# Reshaping a minibinder against a bacterial MarR family protein

The binder covered a largely hydrophobic surface of a bacterial MarR family protein, formed by the target's N-terminal segment, a loop and a helix near its C-terminus, with charged residues around the edges.

Target sequence: MTRWSFLTTHARVLLIIAGEPDIRLRDIATALGITERRAHAVVADLVDNDYVNRQRVGRRNRYEIQSQRQINDDVIALNIGDLLDLLVRTSAKSGNIDGD

Starting binder: SLEEELEDLFVEFSRNVAKMSRDELRRHLERIESLVRALERATAGSGGFTPEDFKRIYKRAKEKAGPVSEEAEKLANAAAALFVYFPEPESQ

Backbone model:
């Protein structure tokens, strides 16, 4: 079993959330062709690593990319915003990621 | 060796990433993933291929690549981070 599937759900969920912060888990699952259970697990993983915050706004969840979160590493220096820039370059779609 | 292939691929990636098309970038990242998976398989019986092993290879690749633009350096660092800090996929 591989542990390094960056082109799988995690990267695509991050891109989706960046473009649609109010998206529901069901819509993430539909967009990626995966189960809601898997979508939930991937989102939880991103939240557990502090790459994404989840907050309640009224009756819905809203996601927030933690762009300024630094990865403190002696070899690999970046923040999540830099990572997202790479992912956007790999994407065929651009949209509401523009953050004036 | 697989380690040498991965190192060479990151040297090429670092030198060219700022000028890559989207399709080229995706192919490079997929190739990197394939090499990492091959290394994980090849080392499964002897301690595995760890994030520390990956970082060692990437550090050597940065040194071999030489000076690159700040944009290329950030993009290469981001690619490396995907493979060091991304969680493993769920089993299915």
């Amino acid at each position: 079993m591989t542990r390094w599937s960056f082109l799988t759900t995690h990267a695509r969920v991050l891109l989706i959330i960046a473009g649609e912060p109010d998206i529901r888990l069901r819509d993430i699952a539909t967009a990626l062709g995966i189960t809601e259970r898997r979508a939930h697990a991937v989102v939880a993983d991103l939240v557990d690593n502090d790459y994404v915050n989840r907050q309640r706004v009224g009756r819905r969840n809203r996601y927030e990319i933690q762009s300024q979160r630094q990865i403190n590493d002696d070899v690999i220096a970046l923040n999540i915003g830099d990572l997202l820039d790479l992912l956007v370059r790999t994407s065929a779609k651009s949209g509401n990621i523009d953050g004036d | 060796s697989l380690e040498e292939e991965l190192e060479d691929l990151f040297v090429e990636f670092s030198r060219n990433v700022a000028k890559m098309s989207r399709d080229e970038l995706r192919r490079h990242l997929e190739r990197i993933e394939s090499l990492v998976r091959a290394l994980e398989r090849a080392t499964a019986g002897s301690g595995g291929f760890t994030p520390e092993d990956f970082k060692r290879i990437y550090k050597r690749a940065k040194e071999k690549a030489g000076p690159v633009s700040e944009e290329a350096e950030k993009l290469a660092n981001a690619a490396a981070a995907l493979f060091v800090y991304f969680p493993e996929p769920e089993s299915q």

The binder's second helix lay against target Phe6 and Thr90, its third met the loop around Val75 and Ile76, and its fourth reached Leu83 and Leu86. All structures and outcomes here came from computer prediction, and none was measured. Swapped residues always belong to the binder and their contact partners to the target. Each variant was built on and compared with the working design, the best so far.

1. E90K reversed the charge of a tail glutamate that grazed target Arg38. Predicted binding was about the same, and the starting design stayed. Lysine found no lasting partner, suggesting that this peripheral contact mattered little.

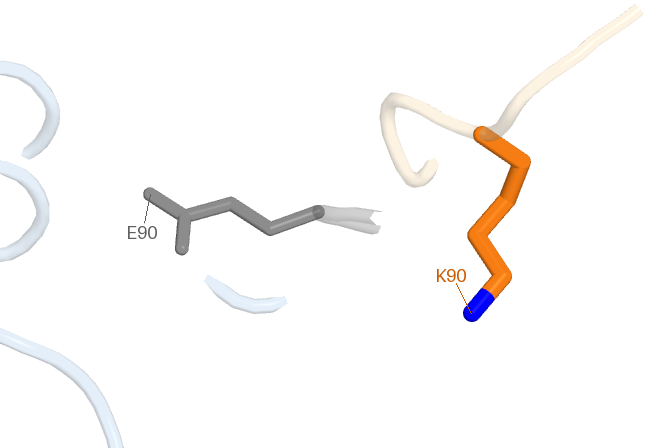
E90K, with the old binder overlaid on the new pose and no target residue in range; close-ups show old side chains gray, new ones orange and target residues blue. The close-ups each come from a single predicted structure, whose polar contacts are dashed; the text counts only contacts that most of the models share.

2. R26H+L29F+K55I changed Arg26, against target Thr90; Leu29, against Phe6; and Lys55, which touched Ile76 and salt-bridged Asp73. The variant was predicted to bind worse. His26 hydrogen-bonded to Thr90's backbone and Phe29 added contacts, but Ile55 touched only Val75. Losing the salt bridge may have outweighed the gains.

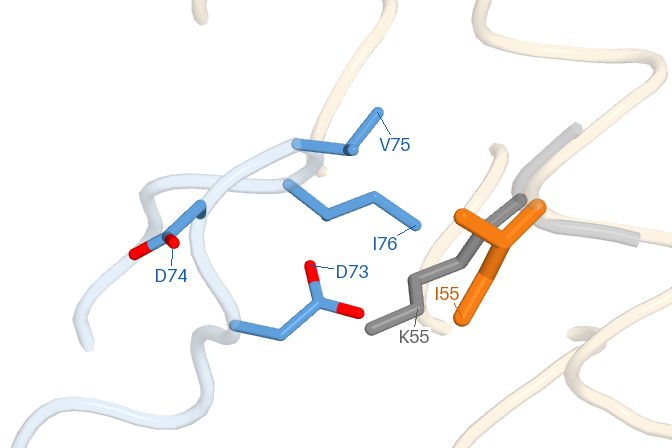
K55I beside target Asp73, Asp74, Val75 and Ile76.

3. Q92V replaced the binder's last residue, which brushed target Arg37. Predicted binding was essentially unchanged, and the swap was dropped. Valine held no contact, although binder Phe86 gained one with target Ile71.

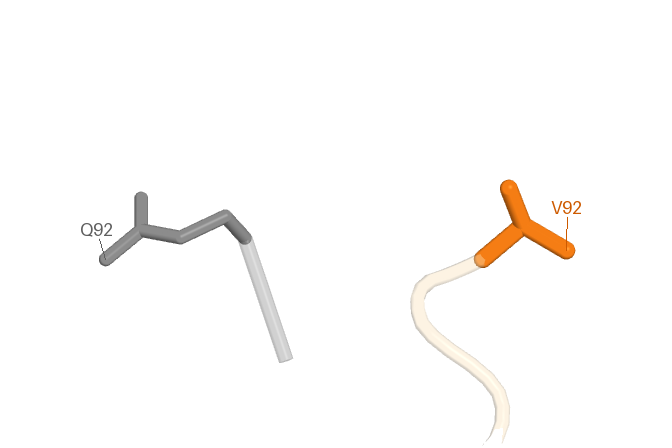
Q92V, with the old binder overlaid on the new pose and no target residue in range.

4. R37K+L82V+P87R altered Arg37, which had no regular partner; Leu82, against target Leu83 and Leu87; and Pro87, which skimmed His10 and Asp45. This variant was predicted to bind better and became the working design. The pose shifted: Val82 met Trp4 and Phe6, Arg87 met Phe6, and Lys37 remained free. Fuller engagement of those aromatic rings probably helped, though no single swap could be credited.

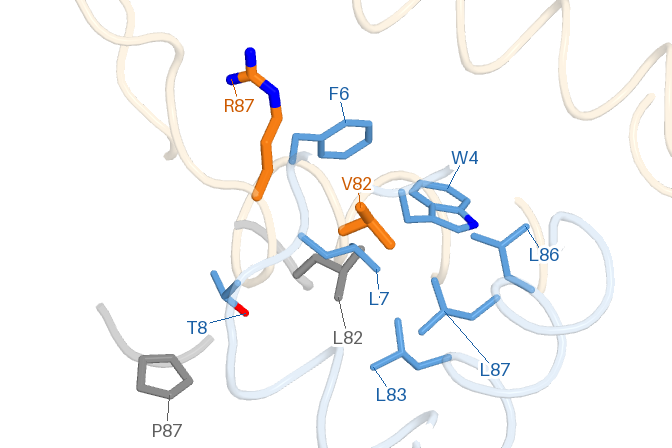
L82V and P87R with target Trp4, Phe6, Leu83 and Leu87.

5. L25M+K62E+A81E changed Leu25, against target Leu86, Arg89 and Thr90; Lys62, hydrogen-bonded to Val75's backbone; and Ala81, lightly touching Ile76 and Leu78. The prediction was for far worse binding, with no reliable placement of the binder. Glutamate cannot normally donate lysine's hydrogen bond, and charge at position 81 may have suited its nonpolar neighbours poorly.

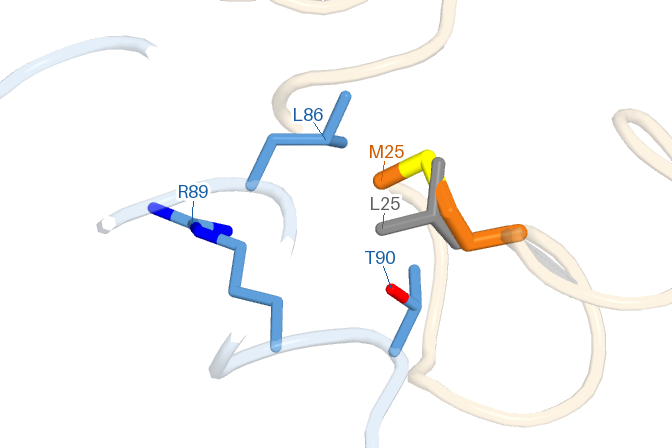
L25M, overlaid on the earlier pose, near target Leu86, Arg89 and Thr90.

6. A78I+A79S+R87A replaced Ala78, resting on target Leu86; Ala79, just reaching it; and Arg87, against Phe6. It was predicted to bind far worse, and its docking was uncertain. Branched isoleucine may have crowded a space suited to alanine, while Ala87 offered Phe6 little side chain.

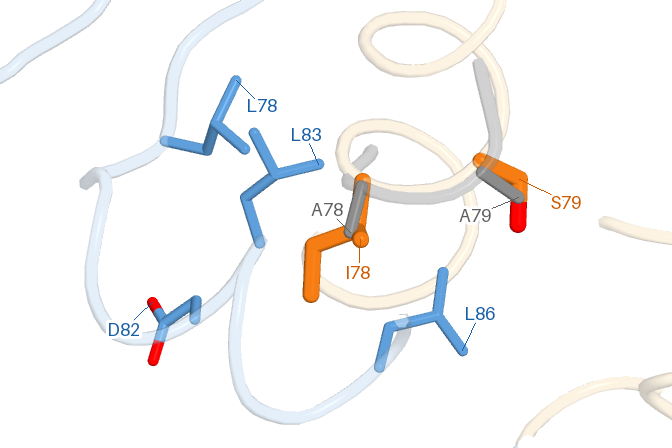
A78I and A79S near target Leu78, Asp82, Leu83 and Leu86.

7. L25A+E30R+E88Q changed Leu25, against target Leu86, Arg89 and Thr90; Glu30, at the fringe of Arg3; and Glu88, which touched Thr8 and shared a backbone hydrogen bond with Phe6. Predicted binding worsened. Gln88 kept both contacts, but Ala25 only grazed Thr90, and Arg30 put positive charge near Arg3. Lost packing and repulsion were both plausible causes.

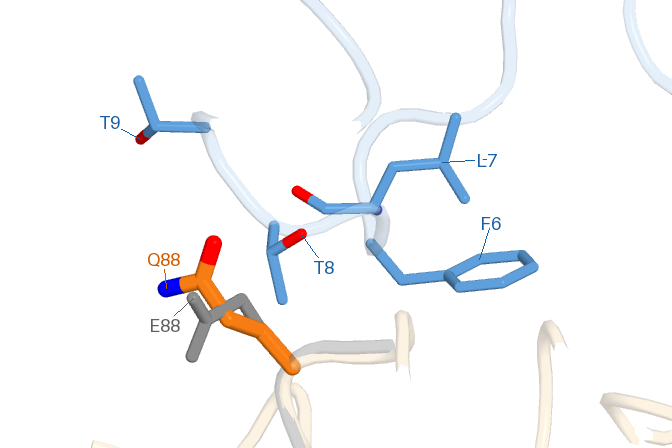
E88Q alongside target Phe6, Leu7, Thr8 and Thr9.

8. V17A trimmed a first-helix valine with no consistent target contact. The variant was predicted to bind better and was carried forward. Ala17 had no partner either, but binder Arg26 and Glu30 gained target Trp4, binder Leu29 gained Leu86, and binder Leu25 lost its contacts. The effect was presumably indirect, perhaps a resettling of the second helix.

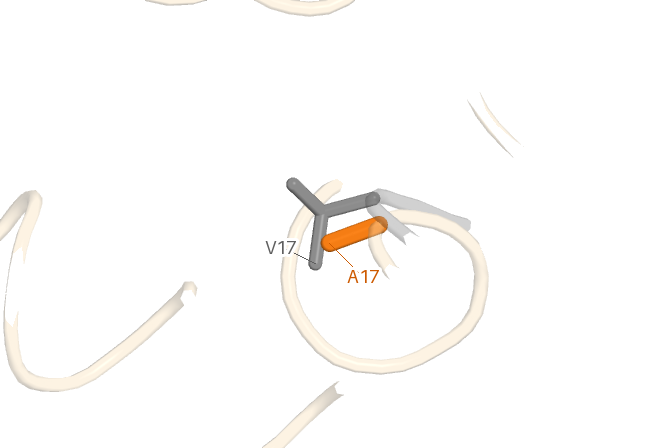
V17A, with no target residue near enough to draw.

9. K59T+K62Y+V84I changed Lys59, against target Val75; Lys62, bonded to Val75's backbone; and Val84, against Ile76. Predicted binding held about level, so the working design stayed. Thr59 and Ile84 made only faint contacts and Tyr62 none, while binder Ala78 gained target Leu78. These particular loop contacts appeared negotiable.

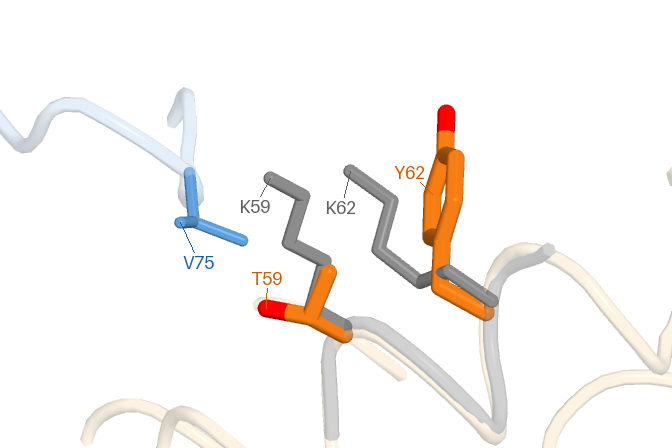
K59T and K62Y near target Val75.

10. E30Q+Y58W+E71D altered Glu30, which touched target Trp4 and salt-bridged Arg3; Tyr58, against Val75 and Ile76; and Glu71, salt-bridged to Arg89. The variant was predicted to bind far worse. Both bridges vanished, probably because glutamine is neutral and aspartate has a shorter reach. Trp58, despite its size, scarcely met the loop.

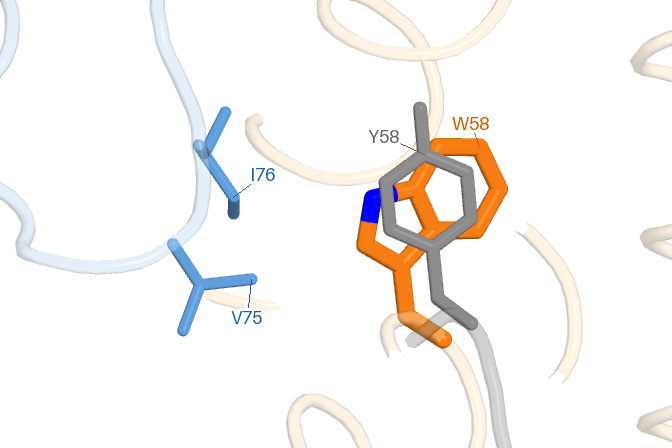
Y58W beside target Val75 and Ile76.

11. E33R+Y58Q+A78N replaced Glu33, against target Phe6; Tyr58, against Val75 and Ile76; and Ala78, against Leu86. Predicted binding fell sharply, and no trustworthy arrangement emerged. Polar amides may have matched these hydrophobic partners badly, but the charge reversal could also have contributed.

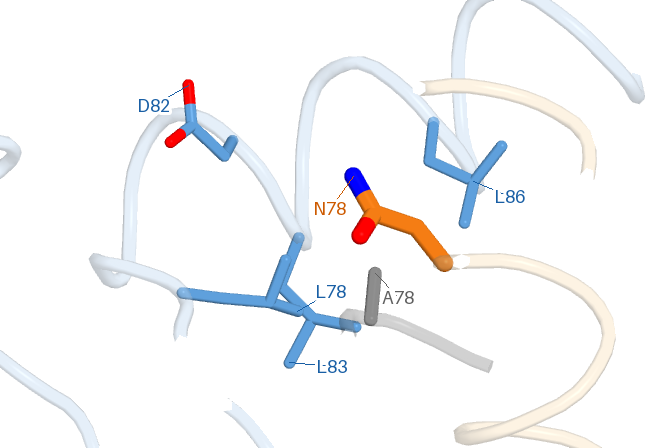
A78N near target Leu78, Asp82, Leu83 and Leu86.

12. R26E+L29I+E88D changed Arg26, against target Trp4 and the like-charged Arg3; Leu29, against Trp4, Leu86 and Thr90; and Glu88, beside Phe6 and Thr8. It was predicted to bind worse. Glu26 touched Arg3 and Thr90 but lost Trp4 and formed no salt bridge. Ile29 lost Thr90, and Asp88 kept its contacts. Removing the repulsion apparently did not suffice.

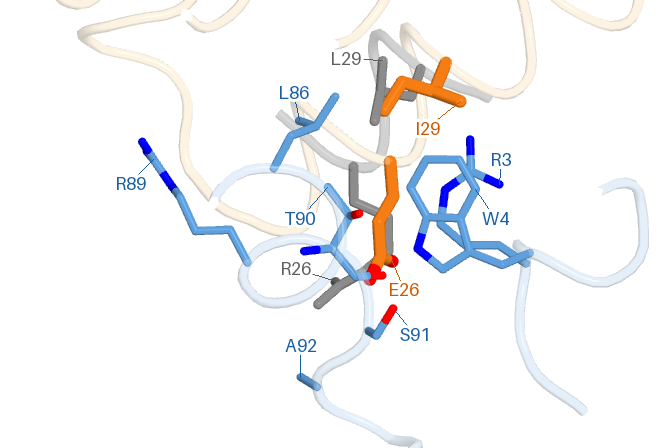
R26E and L29I with target Arg3, Trp4, Leu86 and Thr90.

13. K55W+L75Y+V82R replaced Lys55, which touched target Val75 and salt-bridged Asp73 and Asp74; Leu75, lightly meeting Leu86 and Arg89; and Val82, against Phe6 and Leu87. Far worse binding was predicted, without a dependable pose. Tryptophan could not supply the bridges, and Arg82 probably forced charge into a hydrophobic patch.

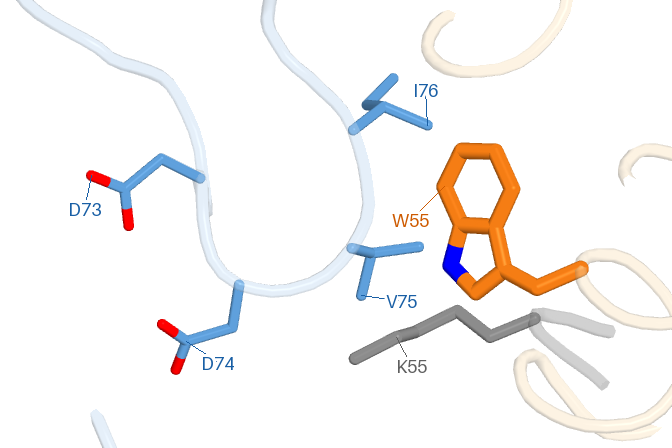
K55W near target Asp73, Asp74, Val75 and Ile76.

14. R22K+F83W+F86M changed Arg22, against target Arg89; Phe83, against Phe6; and Phe86, which touched Ala11, Ile71 and Leu83 and bonded to Thr8 backbone to backbone. The variant was predicted to bind far worse. Lys22 and Trp83 kept their partners, but Met86 lost Ile71, and the binder's second helix lost Trp4. Either loss could have mattered.

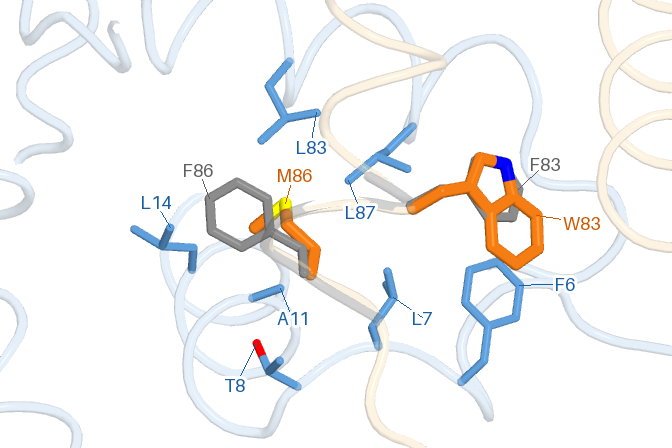
F86M and F83W with target Phe6, Thr8, Ala11 and Leu83.

15. D23L+K74H+R87W altered Asp23, which lacked a stable partner; Lys74, against target Asp82; and Arg87, against Phe6. Predicted binding was much worse. Leu23 stayed free, Trp87 retained Phe6, His74 nearly left Asp82, and binder Arg26 lost target Arg3. Removing positive charge near Asp82 may have hurt, but these modest changes did not explain so large a drop.

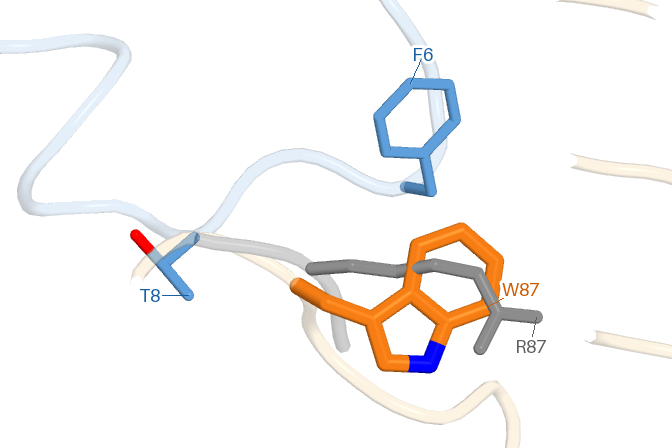
R87W beside target Phe6 and Thr8.

16. R26F+L29I+E88D revisited Arg26, against target Arg3 and Trp4; Leu29, against Trp4, Leu86 and Thr90; and Glu88, beside Phe6 and Thr8. It was predicted to bind better and became the working design. Phe26 contacted Arg3, Trp4 and Thr90, while binder Asp23 gained a salt bridge to Arg3. Ile29 and Asp88 behaved as in variant 12, which differed only at position 26, so phenylalanine outperformed glutamate there. Its neutral ring probably suited both tryptophan and arginine.

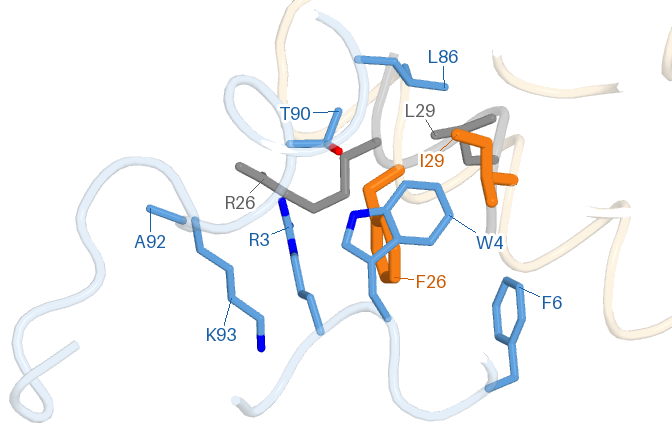
R26F and L29I with target Arg3, Trp4, Leu86 and Thr90.

17. F86T replaced the ring touching target Ala11, Ile71 and Leu83. This lone swap was predicted to bind far worse. Thr86 preserved Ala11 and the backbone bond to Thr8 but lost Ile71 and Leu83. As methionine had hinted, this pocket seemed to need a large ring spanning all three side chains.

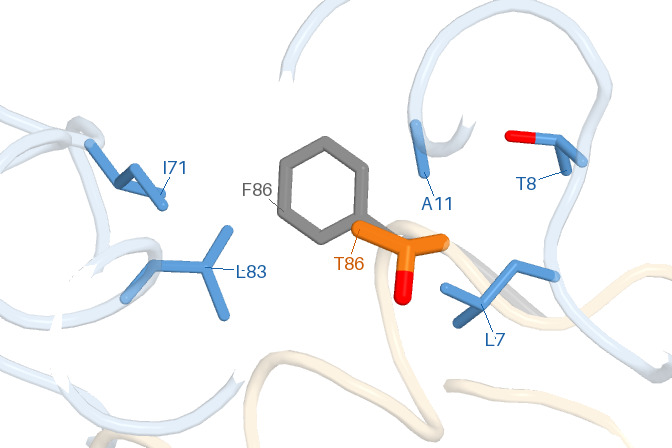
F86T among target Thr8, Ala11, Ile71 and Leu83.

18. N77Q+A80S+R87K changed Asn77, which touched target Ile76 and Ala77 and hydrogen-bonded to the latter's backbone; Ala80, against Ile76; and Arg87, against Phe6. Predicted binding worsened greatly. Ser80 and Lys87 retained their partners, but Gln77 kept only the hydrogen bond, and binder Tyr58, Lys62 and Tyr85 each lost a loop contact. Together, these conservative swaps may have unseated the target's loop.

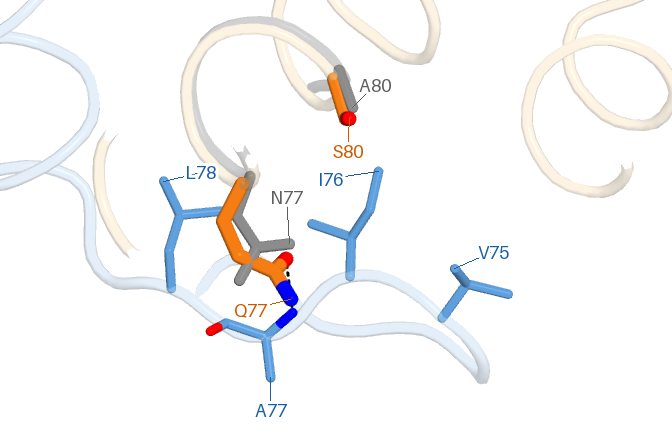
N77Q and A80S along target Val75 to Leu78.

19. D23Y+N77A+A80G replaced Asp23, bonded to target Arg3 and Ser94's backbone; Asn77, bonded to Ala77's backbone; and Ala80, against Ile76. The variant was predicted to bind worse. Tyr23 touched both partners without those bonds, while Ala77 and Gly80 of the binder only skimmed the loop. Lost polar bonds and thinner packing were likely causes.

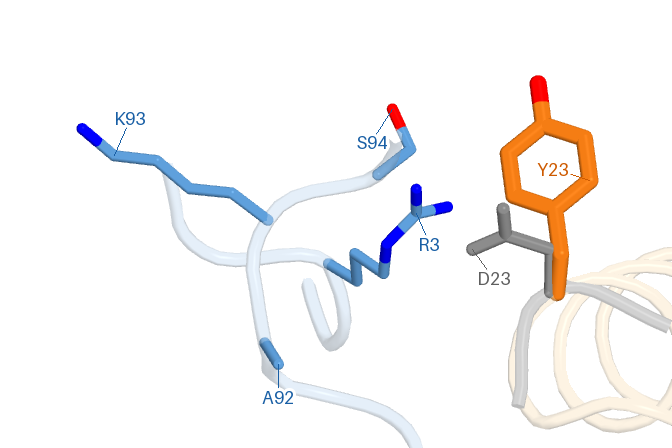
D23Y near target Arg3, Ala92, Lys93 and Ser94.

The best design was variant 16, carrying V17A+R26F+L29I+R37K+L82V+P87R+E88D. It was predicted to bind far better than the start, with a confidently modelled interface.

Final binder: SLEEELEDLFVEFSRNAAKMSRDELFRHIERIESLVKALERATAGSGGFTPEDFKRIYKRAKEKAGPVSEEAEKLANAAAAVFVYFRDPESQ

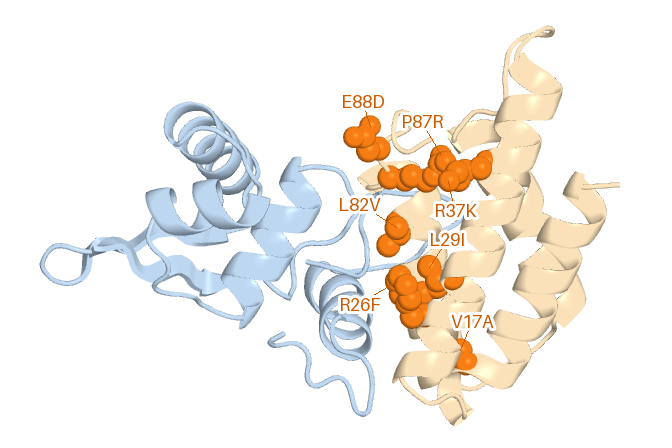
The final complex, with the target pale blue, the binder pale orange and changed side chains as orange spheres.

The predictions favored hydrophobic coverage edged with matched charges. The clearest preferences were binder Phe86 in the pocket of target Ala11, Ile71 and Leu83, and binder Phe26, rather than glutamate, against target Arg3 and Trp4. Small alanine at binder position 17 helped from outside the interface.

Evidence elsewhere came from combined swaps and was less certain. It favored compact nonpolar binder residues: Val82 against target Trp4 and Phe6, Ala78 against Leu86, and Ala80 against Ile76. Binder Tyr58 and Asn77 fitted the target's loop, and Arg87 lay against its Phe6. Around the rim, binder Lys55 paired with target Asp73 and Asp74, Glu71 with Arg89, and Asp23 with Arg3. The predictions argued against shrinking binder Phe86, crowding Ala78, putting charge into the hydrophobic centre or breaking these salt bridges, while swaps at binder tail positions 90 and 92 made little difference.